The target is a HicB-like antitoxin of toxin-antitoxin system domain-containing protein.

Target sequence: MRTYLFTVVVEEDPFEDGRMAYHAYCPALKGASTWGYTKEEALKNIREVVEMTLESMKEHEEPIPQEPGVEIFTEPRVAVTV

Starting minibinder sequence: SNNERAMLAFLMKKVFKRLLQAVEEAIEEAKKNGASEEILEELEEVKKEVIEIFEEKYEEFLKSDDPEKVMVRFAKLMSEKRIRMQKAVAAQ

Predicted complex (target, then binder):
């Protein structure tokens, strides 16, 4: 088991019908995206998506990217153990 | 790459299966709690849309020159359905 830490970006991205939504994604992980009704919901949901992405990468022997060591973070982070 | 496409395909299936299971559980719980016909119809409509979107987007994904873009669009559609399910559950 190993714990990974990824930068998460959260941005406003309404649905096509105009309902407000927030897009959370991990730039280091292809396809790791989710939307939530609020920023808090989107940040909560991205943890699950990252977990699924890492499991899939392990099953397909894709290397899991590691972000450089950082002592102070100014942006949201998600930590996932797999 | 072939590994990347395979990884994304597997992720797409995981996202689909997890949401489908959540909607099916919401339907069964709503039936047990005696939810109105209106709520049950909304949840069944969400289930139908989740399945239809997966079938359509998975076919599109297989043909796409940019499978990541298709995956991201799929994730947005699934998020919208999850939110719709959550609102129906909260309304009962």
């Amino acid at each position: 088991m190993r714990t990974y830490l990824f930068t998460v970006v959260v941005e406003e991205d309404p649905f096509e019908d105009g309902r407000m939504a927030y897009h959370a994604y991990c730039p280091a992980l292809k396809g790791a995206s989710t939307w939530g009704y609020t920023k808090e919901e989107a940040l909560k949901n991205i943890r699950e998506v990252v977990e699924m992405t890492l499991e899939s990468m392990k099953e397909h022997e894709e290397p899991i990217p590691q972000e450089p060591g950082v002592e102070i973070f100014t942006e949201p982070r998600v930590a996932v153990t797999v | 790459s072939n590994n990347e496409r395979a990884m994304l395909a597997f992720l797409m299936k995981k996202v689909f299966k997890r949401l489908l299971q959540a909607v099916e559980e919401a339907i069964e719980e709503a039936k047990k709690n005696g939810a109105s016909e209106e709520i049950l119809e909304e949840l069944e409509e969400v289930k139908k849309e989740v399945i239809e979107i997966f079938e359509e987007k998975y076919e599109e994904f297989l043909k796409s020159d940019d499978p990541e873009k298709v995956m991201v669009r799929f994730a947005k559609l699934m998020s919208e359905k999850r939110i719709r399910m959550q609102k129906a559950v909260a309304a009962q």

All structures and binding outcomes described here come from computation, and none from experiment.

## Step 1: E4D

Binder residue E4, in helix 1, rests against target K30 and makes a backbone hydrogen bond to target E62. Shortening it to aspartate ranks worse, so the starting design remains the baseline. D4 keeps both contacts and adds a salt bridge to K30, but its charge lies near E62, and that repulsion may outweigh the gain.

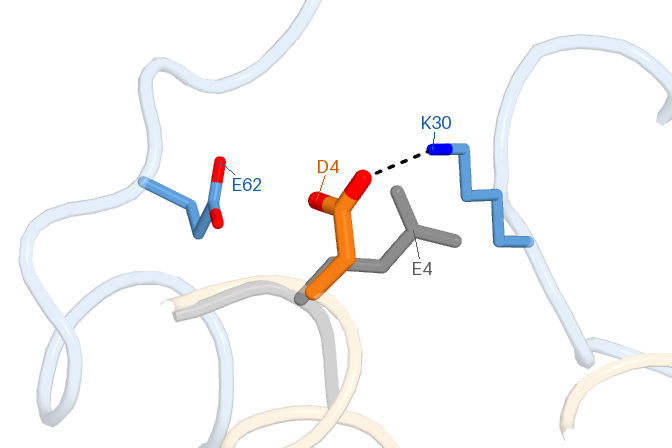
E4D beside target K30 and E62, with the old side chain in gray, the new one in orange and target residues in blue. These views use one predicted model apiece and draw its polar contacts as dashes; the discussion ignores those that don't recur across predictions.

## Step 2: K76F

In binder helix 3, K76 forms a salt bridge with target D13, hydrogen-bonds to the backbone of target P14, and lies against target F15 and W35. Phenylalanine here is predicted to be strongly deleterious. The variant has no reliable bound model, plausibly because a nonpolar ring cannot replace either polar contact.

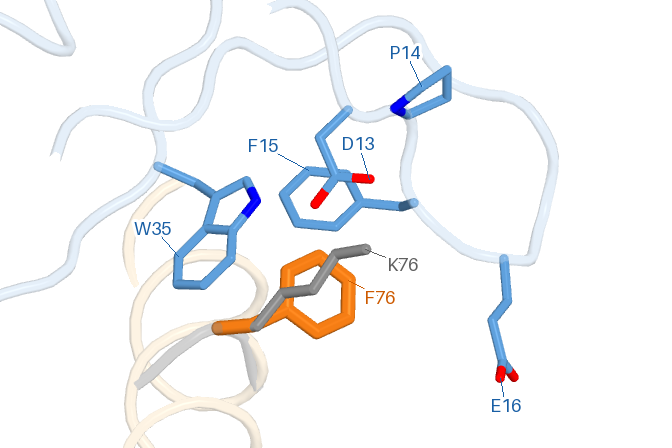
K76F laid onto the earlier design's pose, near target D13, P14, F15 and W35.

## Step 3: R82N

Asparagine replaces binder R82, which reaches from helix 3 to hydrogen-bond with the backbone of target W35. The variant ranks far worse and cannot be placed on the target with confidence. The shorter, neutral side chain probably lacks arginine's reach.

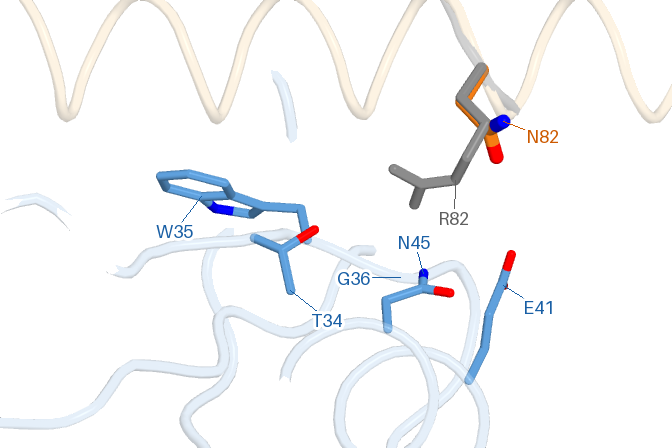
R82N laid onto the earlier design's pose, near target T34, W35 and E41.

## Step 4: K76R

This substitution puts arginine in place of the binder lysine that contacts target D13, P14, F15 and W35. The result is expected to be a much weaker binder. No dependable complex emerges, which suggests that positive charge alone does not satisfy this site.

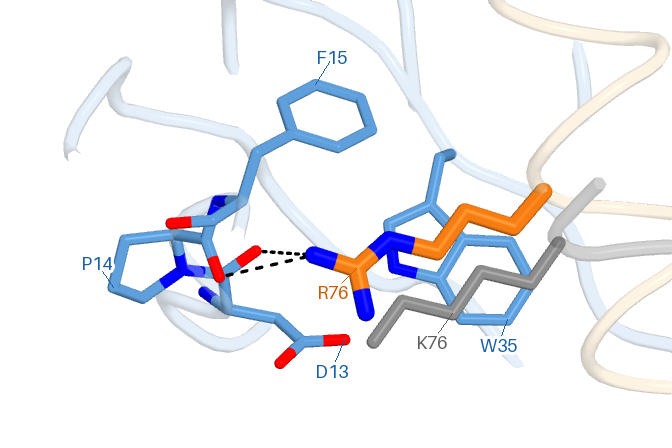
K76R with target D13, P14, F15 and W35.

## Step 5: A22K

Binder A22, in helix 1, has no consistent contact with the target. Lysine at this position is predicted to improve binding, and the variant becomes the baseline. K22 forms a salt bridge with target E48, already a partner of binder R18, and this added pairing likely explains the gain. Elsewhere, binder K14 now packs against target E55, and binder A75 against target S33.

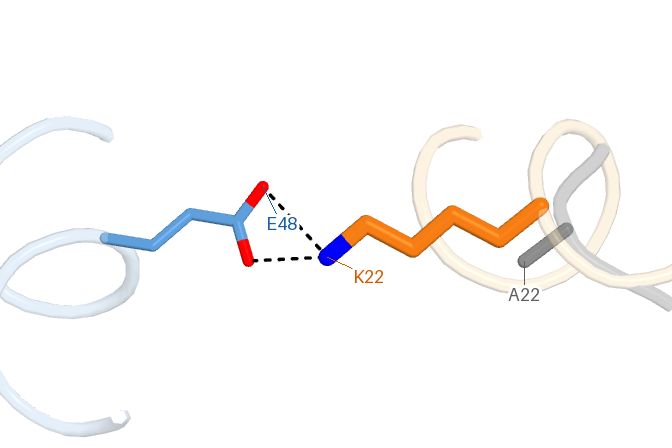
A22K with target E48.

## Step 6: L11F

L11 in binder helix 1 nestles against target G31, M52 and T53. Changing it to phenylalanine ranks far worse than the A22K baseline. The binding mode becomes uncertain, perhaps because the ring, although hydrophobic like leucine, is too bulky for the space.

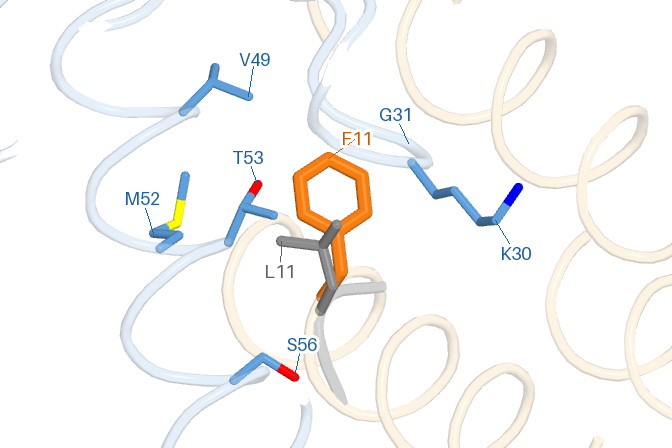
L11F laid onto the earlier design's pose, near target G31, M52 and T53.

## Step 7: E80I

Binder E80, in helix 3, touches target F15 and forms a salt bridge with target R19, while sitting near the like charge of target D17. Isoleucine is predicted to impair binding severely. I80 still touches F15, but the salt bridge is gone and binder K76 loses its hydrogen bond to target P14. These losses seem to outweigh any relief from repulsion.

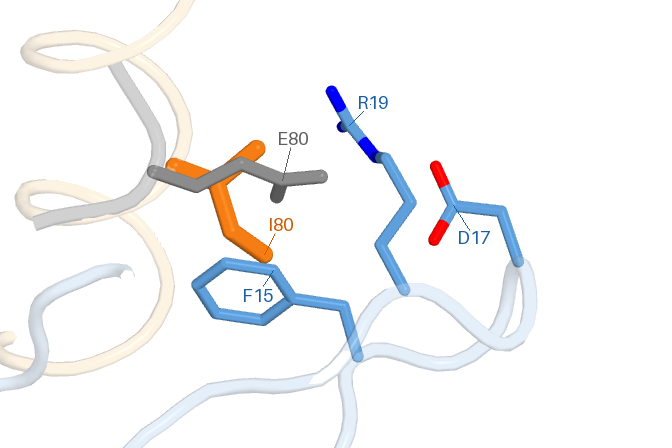
E80I with target F15, D17 and R19.

## Step 8: K76R

Arginine again replaces binder K76, now with A22K present, where the lysine still engages target D13, P14, F15 and W35. Once more the variant ranks far worse. R76 retains the salt bridge, the hydrogen bond and the W35 contact, but no longer packs against F15. Binder E4 gains a salt bridge to target K30, while binder K14 and A75 lose the packing acquired in step 5. The broader guanidinium group may disturb how the binder sits.

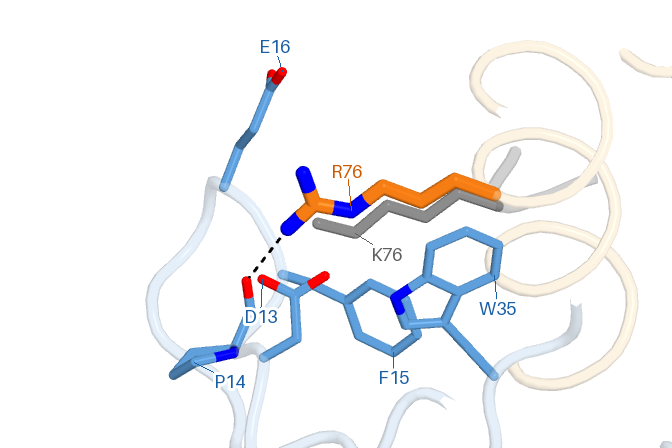
K76R with target D13, P14, F15, E16 and W35.

## Step 9: N3Y

Near the start of binder helix 1, N3 lies against target E62. The tyrosine variant is expected to be a weaker binder. Y3 only grazes E62, and binder E4 loses its backbone hydrogen bond to that residue, so the ring may push this end of the helix out of place.

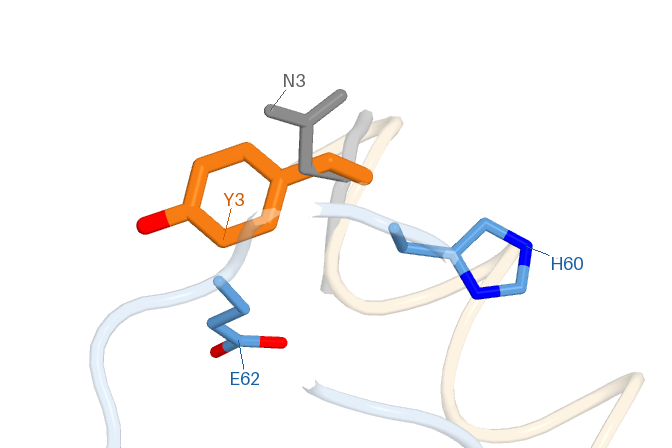
N3Y with target H60 and E62.

## Step 10: R82K

In the current baseline, binder R82 hydrogen-bonds to target T34 and the backbone of target W35, and forms a salt bridge with target E41. Substituting lysine is predicted to be deleterious. K82 trades all of these for a salt bridge with target E48. As with asparagine, the likely cost is the loss of a long side chain that can bond to several partners at once.

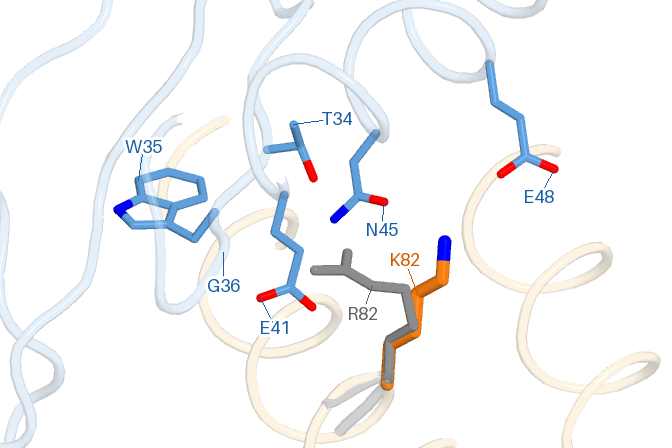
R82K with target T34, W35, E41 and E48.

## Step 11: K76H

Histidine takes the place of binder K76, next to target D13, P14, F15 and W35. This design ranks far worse, and its position on the target is unresolved. Shorter than lysine and mostly uncharged at neutral pH, histidine is probably a poor partner for D13.

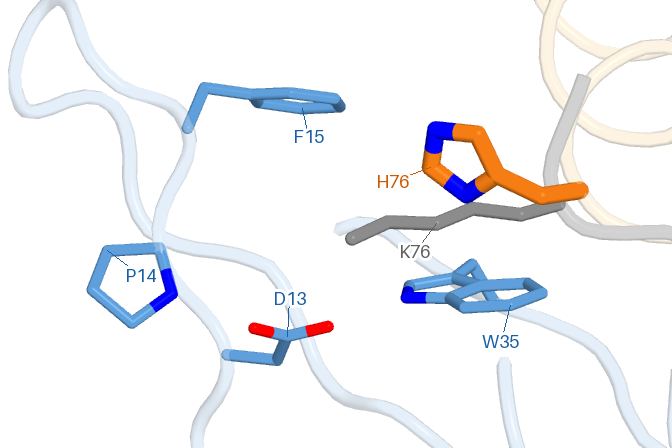
K76H with target D13, P14, F15 and W35.

## Step 12: K22N

Binder K22, which pairs with target E48, becomes asparagine. The substitution is predicted to impair binding, so lysine stays. Like the original alanine, N22 makes no lasting target contact, supporting the inference that length and positive charge matter here.

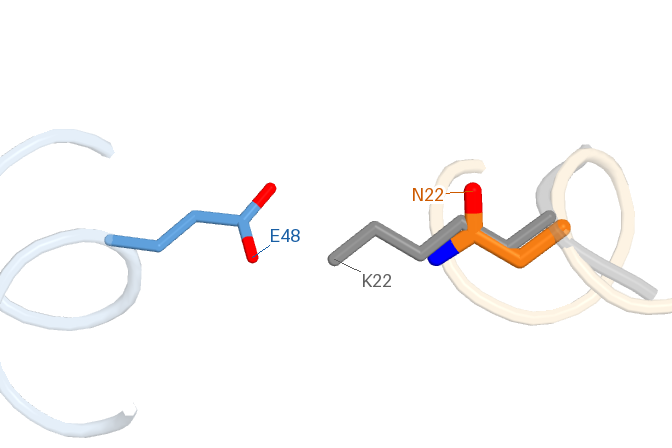
K22N with target E48.

## Step 13: K76E

Glutamate reverses the charge of binder K76, which bonds to target D13 and P14 and packs against target F15 and W35. A much weaker binder is expected. No trustworthy bound arrangement is found; a carboxylate would presumably repel D13, and it cannot donate a hydrogen bond to the P14 backbone.

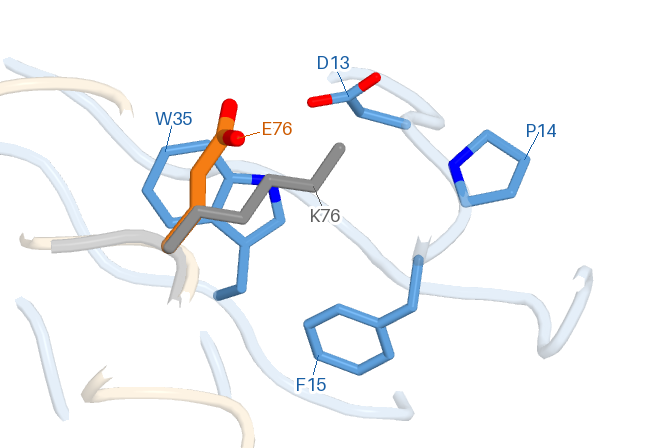
K76E laid onto the earlier design's pose, near target D13, P14, F15 and W35.

## Step 14: M71V

M71 in binder helix 3 makes only glancing contact with target G31. With valine there, the design ranks far worse and yields no reliable complex. So faint a contact does not explain the result. One possibility is that the short, β-branched side chain unsettles the binder's own helix or core.

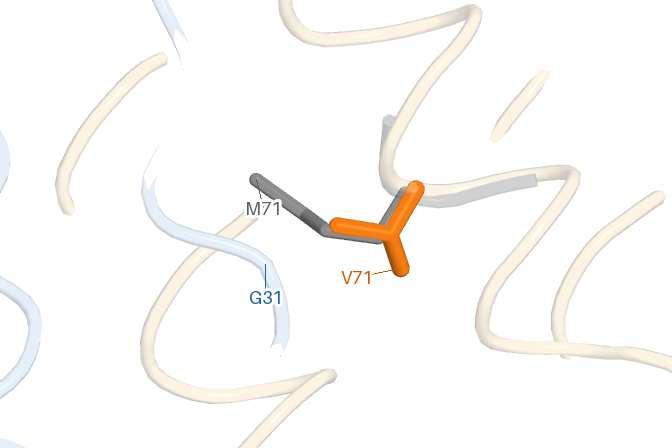
M71V laid onto the earlier design's pose, near target G31.

## Step 15: S79Y

Binder S79, in helix 3, sits against target W35 and hydrogen-bonds to its backbone and to target T34. Tyrosine is predicted to be highly deleterious. Y79 keeps the W35 contacts, touches target F15 and G36, and bonds to target E41 instead of T34. Other contacts shift too: binder V72 and A75 meet W35, binder A6 leaves target H60, and binder R82 exchanges its W35 hydrogen bond for a salt bridge to target E48. Despite the new contacts, the large ring appears to force a poorer overall fit.

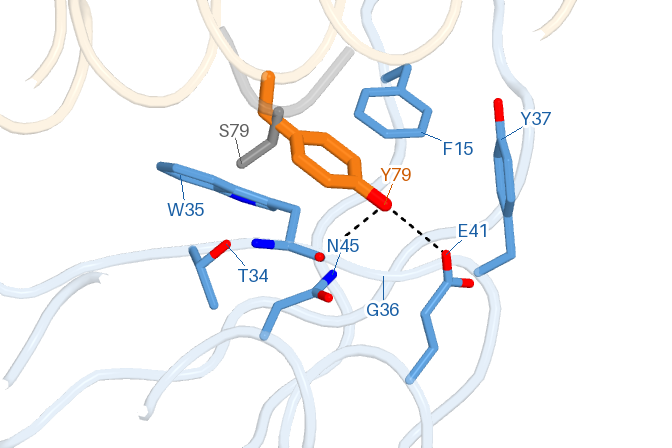
S79Y with target F15, T34, W35, G36 and E41.

## Step 16: F10N

F10 in binder helix 1 lies across target S56, E59 and H60. Its replacement by asparagine ranks better and is carried forward. N10 still packs against S56 and H60 and now hydrogen-bonds to S56 and E59, while binder K14 gains a salt bridge to E59. This polar patch probably suits a small amide better than a hydrophobic ring.

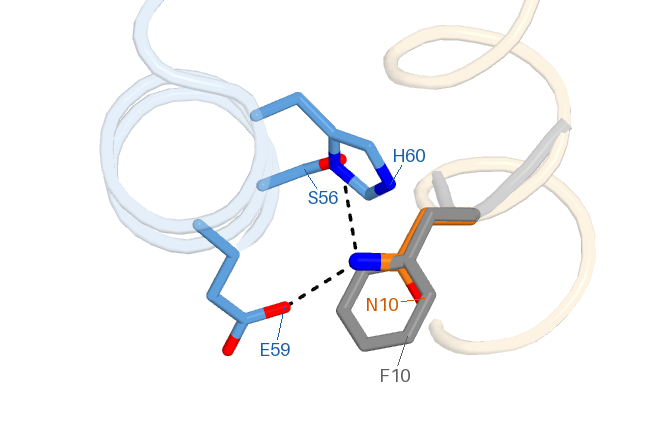
F10N with target S56, E59 and H60.

## The final design

The best design in the series carries A22K and F10N, and ranks far better than the starting design, with a confidently predicted interface.

Final sequence: SNNERAMLANLMKKVFKRLLQKVEEAIEEAKKNGASEEILEELEEVKKEVIEIFEEKYEEFLKSDDPEKVMVRFAKLMSEKRIRMQKAVAAQ

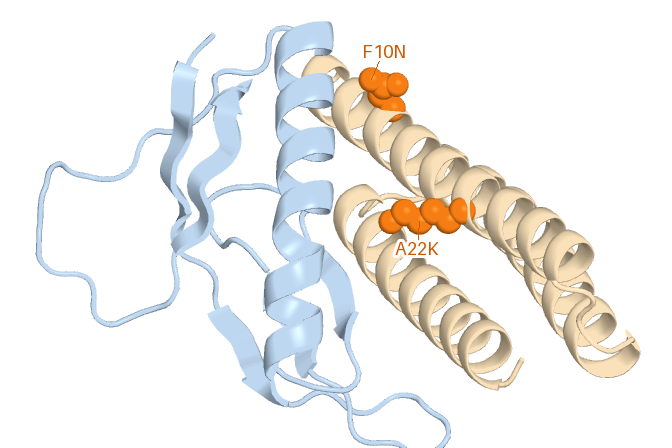
The final complex, with the target in pale blue, the binder in pale orange and the side chains introduced by F10N and A22K as orange spheres.

## What the target wants from a binder

Along binder helix 1, the predictions favor leucine at position 11, against target G31, M52 and T53, with polar residues around it. Asparagine at position 10 bonds to target S56 and E59, and lysine at position 22 joins binder K14 and R18 in pairing with the glutamates of the target helix. Aromatic rings at positions 3, 10 and 11 are disfavored, as is shortening binder E4 to aspartate.

Along binder helix 3, the predictions favor lysine at position 76, whose charged tip and slender chain suit target D13, P14, F15 and W35; even arginine is a poor substitute. They also favor a small hydrogen-bonding serine at 79, arginine at 82 and methionine at 71, though the last scarcely meets the target. Glutamate is preferred to isoleucine at 80, although its salt bridge to target R19 is absent from the final model. On this helix, the changes to avoid are added bulk beside target W35 and the removal or exchange of the charged side chains at 76, 80 and 82.